# A nanobody against a DUF2249 domain-containing protein

The target is a DUF2249 domain-containing protein: MHEGRSTENSTTMTETQPKPSIDVRTVPPRERHPRIFGMLGALPAGGSMLITSDHDPRPLRYQLETNFPGEFGWDYLEKGPEVWRVEIARLEEGAGCECCCGSDH

The starting nanobody, numbered sequentially along its chain: QVQLVESGGGMVQPGGSLRLSCAASGFTIDDYPMSWVRRAPGKGPEWVSDIDDGGGTTYYADSVKGRFTISRDNAKNTLYLQMNSLKPEDTALYYCVKVEERGKRVRLSWGQGTQVTVSS

Structure prediction before any mutation:
Amino acid sequence: MHEGRSTENSTTMTETQPKPSIDVRTVPPRERHPRIFGMLGALPAGGSMLITSDHDPRPLRYQLETNFPGEFGWDYLEKGPEVWRVEIARLEEGAGCECCCGSDH
Amino acid sequence: QVQLVESGGGMVQPGGSLRLSCAASGFTIDDYPMSWVRRAPGKGPEWVSDIDDGGGTTYYADSVKGRFTISRDNAKNTLYLQMNSLKPEDTALYYCVKVEERGKRVRLSWGQGTQVTVSS
């Protein structure tokens, strides 16, 4: 019985979120950090991403501070015990880099 | 002032066990979240385990869950990591880490590390 699929495809539930997200519960452990670091590296200043996990993703918090001191902020949106959600934001340069805040005409 | 000194590393065969210790000074270990983090050859830091301040809750990376146990002895101001069923991929320099959470930011204080080598 085939019917209707060609008629009902006018509305596609594709990615419409402006904010990157990853559910690490569906990602093999060895791939989690490389994939998350890649997503974070692609964030613009002031951009952020969401992480969903079945455990506290604290190792990423420590790794970010080690590899990118002061560049990212960490905000727990949900703190388990079954589901953990974190927003990671690439911070705007504050008082730290005045050459980057120079103006052109 | 804050010092973390790890010990108990060494060479073991696959399937073996080790217990790492981290002697803390300059602060009370129970007042801060504490972590074990490892760095394998050619890789960046990988979180292994945490224990919350006050000793109530422990957390483990999926790769070590069921094999590793974090604990602390407040009378000795010492953090431990019991590592069982060791695998070659557990080969790494293991660091004891004191965590200070400050709003959305974190300050980490690291020990010098103790080497664990699981030889094939």

Every structure and every change in binding described here comes from computation, not from measurement.

## The CDR3 and CDR2 loops

The first mutant changes lysine 104 to glutamate in the nanobody's CDR3 and is predicted to bind worse than the starting design. Lys104 lies along a target strand, where it makes a backbone hydrogen bond with Trp74 and a salt bridge with Asp75. The mutant cannot be placed reliably on the target, plausibly because the substitution brings two negative charges together. The starting design remains the incumbent, the best so far and the parent of the next mutant.

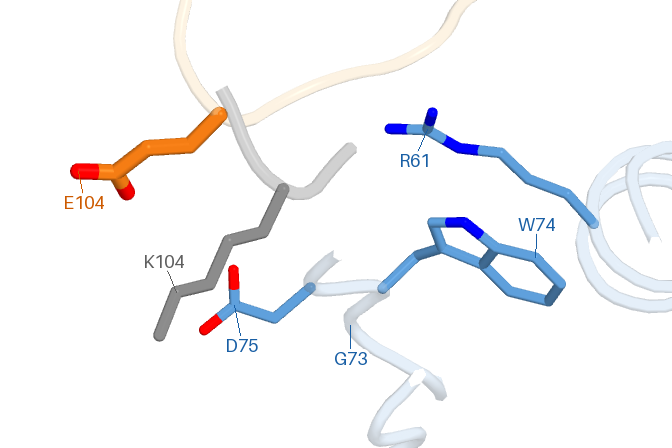
Lysine 104 (gray) to glutamate (orange), laid onto the earlier pose, with target Arg61, Gly73, Trp74 and Asp75 in blue. Throughout, dashed lines are the polar contacts of just the one model drawn; the text goes by what most predictions agree on, which may be fewer bonds.

Changing aspartate 53 to glutamate in CDR2 is predicted to improve binding. Asp53 has no consistent partner, whereas Glu53 forms a salt bridge with Arg58 on the target's helix, suggesting that one extra methylene brings the charge within reach. Elsewhere, nanobody Val37 gains contact with target Thr66, and nanobody Glu101 with target Tyr62. This mutant becomes the incumbent.

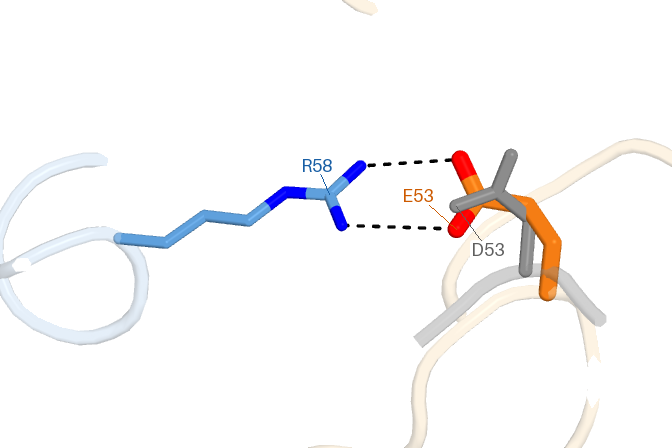
Aspartate 53 to glutamate beside target Arg58, with the old binder laid onto the new pose.

## CDR3 beside target Glu65 and Thr66

A large predicted loss follows the substitution of leucine 108 to histidine in CDR3. Leu108 rests against Glu65 and Thr66 of the target helix, but the mutant finds no convincing binding mode. A flat, polar ring is probably a poor replacement for a branched hydrocarbon against the carbon atoms of those side chains.

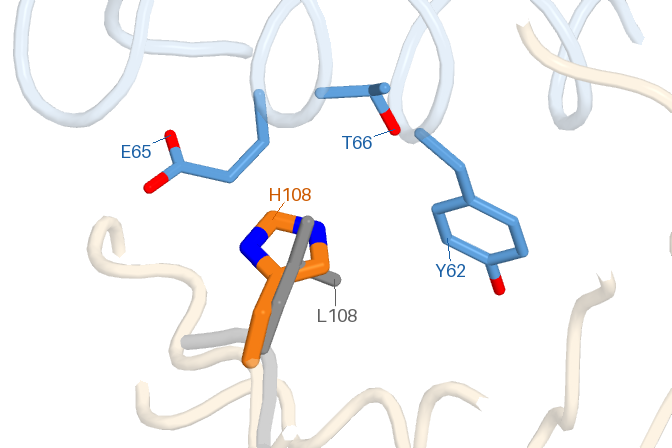
Leucine 108 to histidine, laid onto the earlier pose near target Tyr62, Glu65 and Thr66.

With leucine 108 changed to arginine, predicted binding is also far weaker than the incumbent's. Arginine could in principle pair with target Glu65, yet no dependable complex emerges. A neighboring acid does not necessarily call for a base, and this site seems to value compact nonpolar contact more.

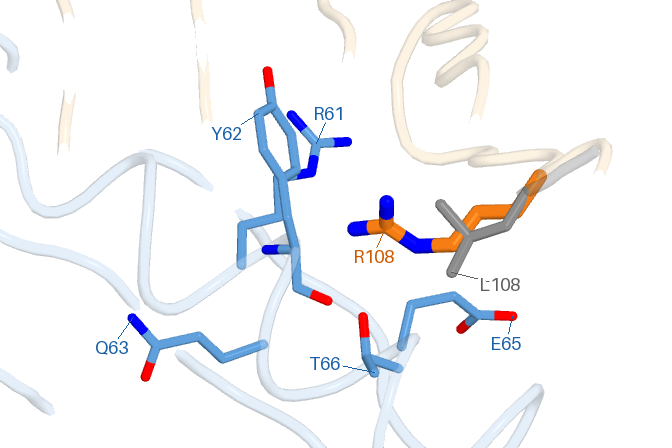
Leucine 108 to arginine, laid onto the earlier pose near target residues including Glu65 and Thr66.

## The rim of the site and the face of the helix

The substitution of arginine 105 to asparagine in CDR3 is predicted to impair binding. Arg105 makes a backbone hydrogen bond to target Arg61 and reaches Leu91 in a target loop. Asn105 only grazes these residues, along with target Phe72 and Gly73. The shorter side chain appears unable to span the gap, and arginine stays.

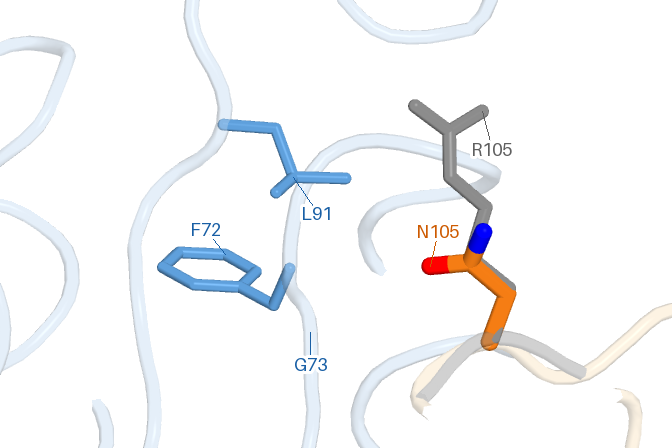
Arginine 105 to asparagine, with target Phe72, Gly73 and Leu91.

When proline 33 in CDR1 changes to valine, computed binding goes down. Pro33 sits against target Tyr62, while valine merely brushes that ring and Arg58. Nanobody Asp52 gains a salt bridge to target Arg58 and nanobody Tyr59 meets target Asp56, but the Val37 and Glu101 contacts that came with Glu53 disappear. Proline, which is retained, may both fit the tyrosine and hold the loop in shape.

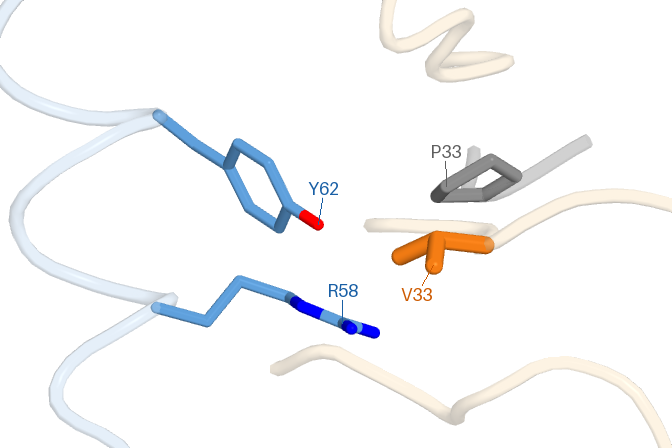
Proline 33 to valine, with target Arg58 and Tyr62.

## The target strand

Changing lysine 104 to methionine leaves predicted binding about the same, and the incumbent stands. Met104 gives up the salt bridge to target Asp75 but lies against Gly73 and Trp74 and keeps the backbone hydrogen bond to Trp74. The salt bridge therefore looks dispensable. Glutamate's earlier predicted loss at this position more likely reflects the added negative charge than the missing positive one.

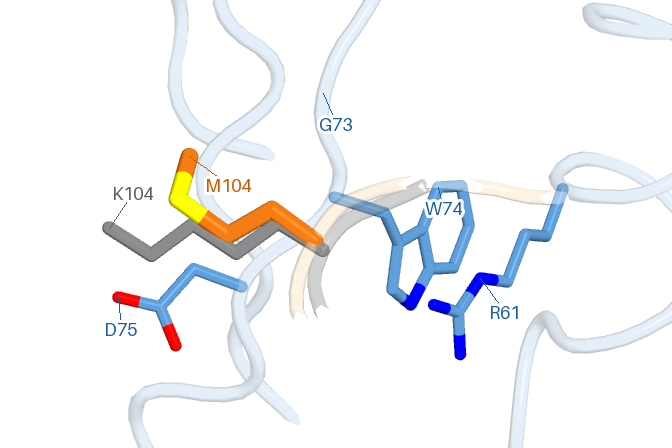
Lysine 104 to methionine, with target Arg61, Gly73, Trp74 and Asp75.

## Along the helix from Pro59 to Thr66

The mutant with tyrosine 59 changed to methionine in CDR2 is predicted to bind far worse. The nanobody's Tyr59 leans on the target's Pro59, and with methionine the orientation of the complex is uncertain. Aromatic rings often stack well on proline, and a flexible chain presumably cannot supply the same flat surface.

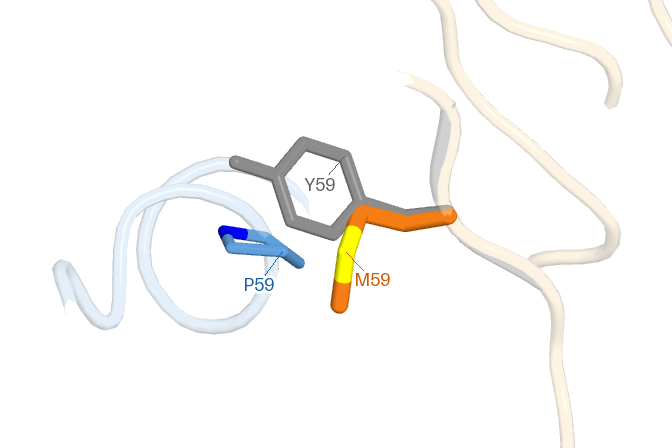
Tyrosine 59 to methionine, laid onto the earlier pose beside target Pro59.

Computed binding also goes down sharply on changing valine 106 to histidine in CDR3. Val106 nestles against target Arg61 and Glu65, one helical turn apart. The mutant has no trustworthy placement from which to read new contacts, but the larger, more polar ring may crowd a space suited to valine.

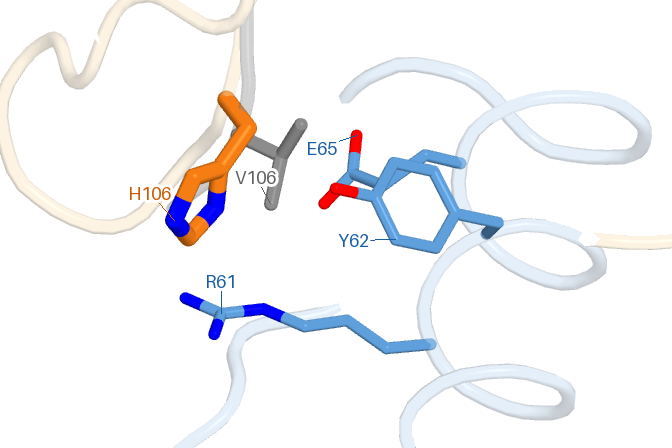
Valine 106 to histidine, with target Arg61, Tyr62 and Glu65.

Changing leucine 108 to glycine brings another large predicted loss. The side chain that meets target Glu65 and Thr66 is gone, the backbone is freer, and no well-defined complex results. Taken with histidine and arginine, this suggests that the position needs leucine's nonpolar bulk, and that simply avoiding a clash is not enough. The incumbent is unchanged.

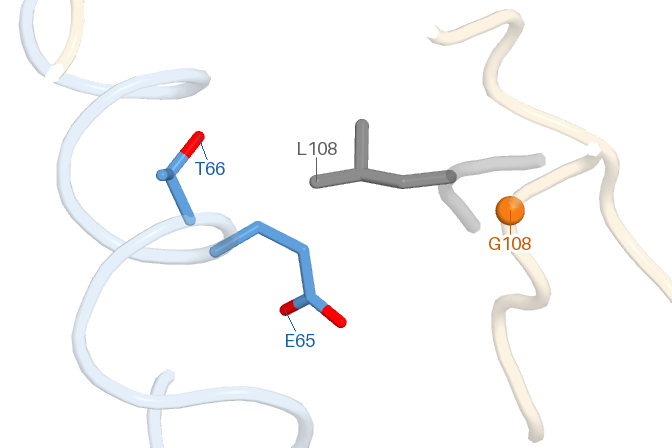
Leucine 108 to glycine, laid onto the earlier pose near target Glu65 and Thr66.

## Around target Tyr62 and Arg58

The substitution of valine 99 to leucine in CDR3 is predicted to improve binding greatly. Both side chains touch target Tyr62, but new contacts appear elsewhere: nanobody Asp52 forms a salt bridge with target Arg58, while nanobody Lys104 and Arg105 meet target Gly73 and Glu65, respectively. Leucine's longer reach may fit the ring better and let the surrounding loops settle. This mutant, which also carries Glu53, becomes the incumbent.

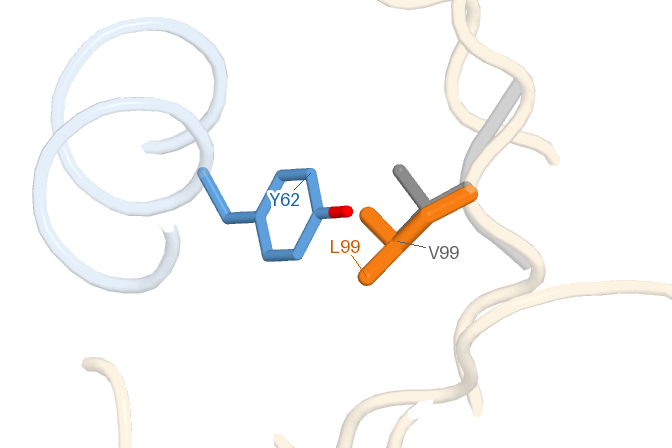
Valine 99 to leucine, with target Tyr62.

With leucine 99 changed to arginine, predicted binding is weaker. Arg99 still touches target Tyr62 and adds a salt bridge to Glu65 and a hydrogen bond to Thr66, but the nanobody shifts. Its Trp47, Asp50 and Asp52 gain interactions with Tyr62, while its Pro33 leaves that ring and both Glu53 and Glu101 lose their salt bridges to target Arg58. The new contacts apparently do not repay those lost, and leucine is kept.

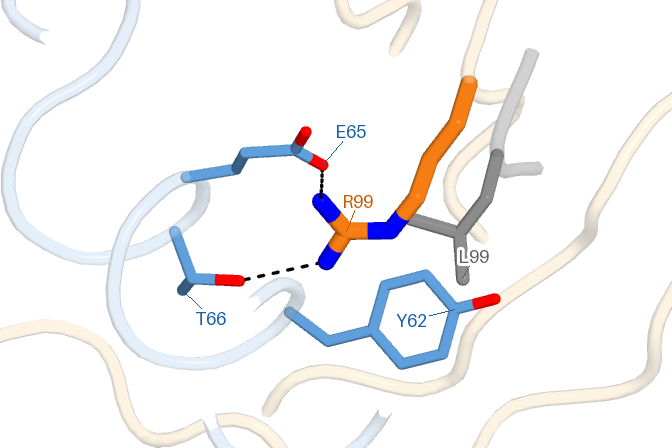
Leucine 99 to arginine, with target Tyr62, Glu65 and Thr66.

Changing glutamate 53 back to aspartate is predicted to impair binding severely. In this background either acid forms a salt bridge with target Arg58, so the contacts do not explain the size of the effect. Glutamate may allow a less strained geometry, which would fit its advantage in both comparisons. It remains in the incumbent.

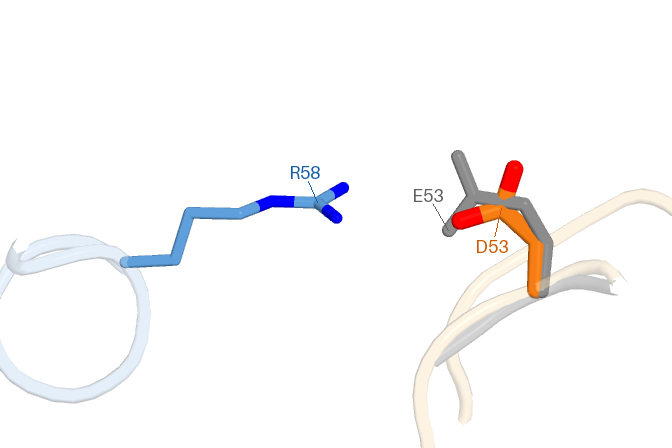
Glutamate 53 to aspartate beside target Arg58, with the old binder laid onto the new pose.

The mutant with leucine 99 changed to isoleucine is predicted to bind worse. Contact with target Tyr62 persists and nanobody Pro45 gains a backbone hydrogen bond to target Asn67, but the contacts that accompanied leucine at nanobody Asp52, Lys104 and Arg105 vanish. Isoleucine, like valine, branches next to the backbone, so leucine's advantage probably lies in its shape more than its volume.

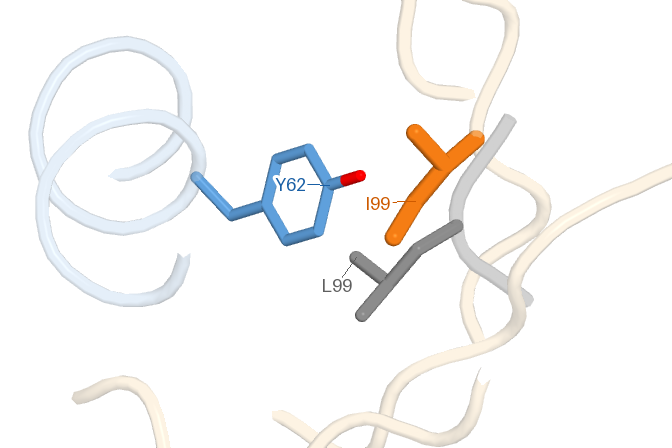
Leucine 99 to isoleucine, with target Tyr62.

For glutamate 101 to tryptophan in CDR3, the result is a large predicted loss. Glu101 forms salt bridges with target Arg58 and Arg61 and a hydrogen bond with Tyr62, whereas the mutant settles into no clear arrangement on the target. A bulky, neutral indole cannot pair with the arginines as a carboxylate does, and it may also obstruct them.

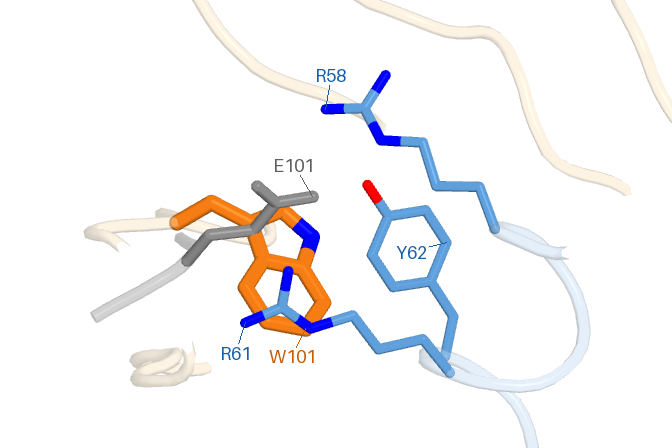
Glutamate 101 to tryptophan, laid onto the earlier pose near target Arg58, Arg61 and Tyr62.

On changing aspartate 52 to asparagine in CDR2, computed binding goes down. Asp52 lies against target Arg58 in a salt bridge, while Asn52 makes no lasting contact. Since the two side chains are nearly the same size, the missing charge is the likely cause.

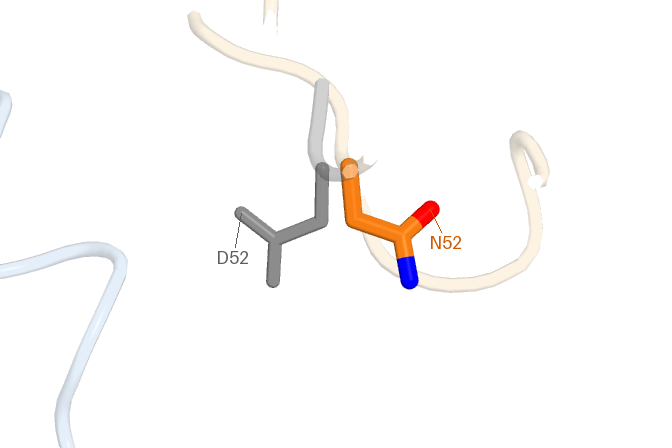
Aspartate 52 to asparagine, with no target residue close enough to be drawn.

## The whole interface

The best design carries two substitutions, aspartate 53 to glutamate and valine 99 to leucine. It is predicted to bind far better than the starting nanobody, with moderate confidence in the modelled interface.

Its sequence: QVQLVESGGGMVQPGGSLRLSCAASGFTIDDYPMSWVRRAPGKGPEWVSDIDEGGGTTYYADSVKGRFTISRDNAKNTLYLQMNSLKPEDTALYYCVKLEERGKRVRLSWGQGTQVTVSS

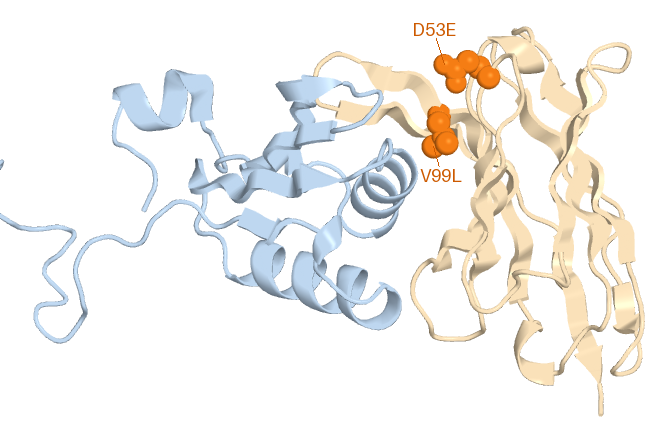
The final complex, with the target pale blue, the nanobody pale orange, and Glu53 and Leu99 as orange spheres.

The predictions favor a binder that meets the target helix with acids at one end and close nonpolar contact along the rest. Target Arg58 calls for carboxylates from nanobody Asp52, Glu53 and Glu101, with the longer acid preferred at 53 and with Glu101 also engaging target Arg61 and Tyr62. That tyrosine is best served by proline at 33 and leucine at 99. Target Pro59 favors tyrosine at nanobody position 59, and the surface around target Glu65 favors the aliphatic Val106 and Leu108.

At the rim, the predictions favor arginine over asparagine at 105 and accept either lysine or methionine at 104, where the backbone pairs with target Trp74. They argue against an acid at 104, neutral replacements at 52 or 101, histidine at 106, and histidine, arginine or glycine at 108. At 99 they disfavor both branching next to the backbone and an arginine whose new salt bridge comes at the expense of those to target Arg58.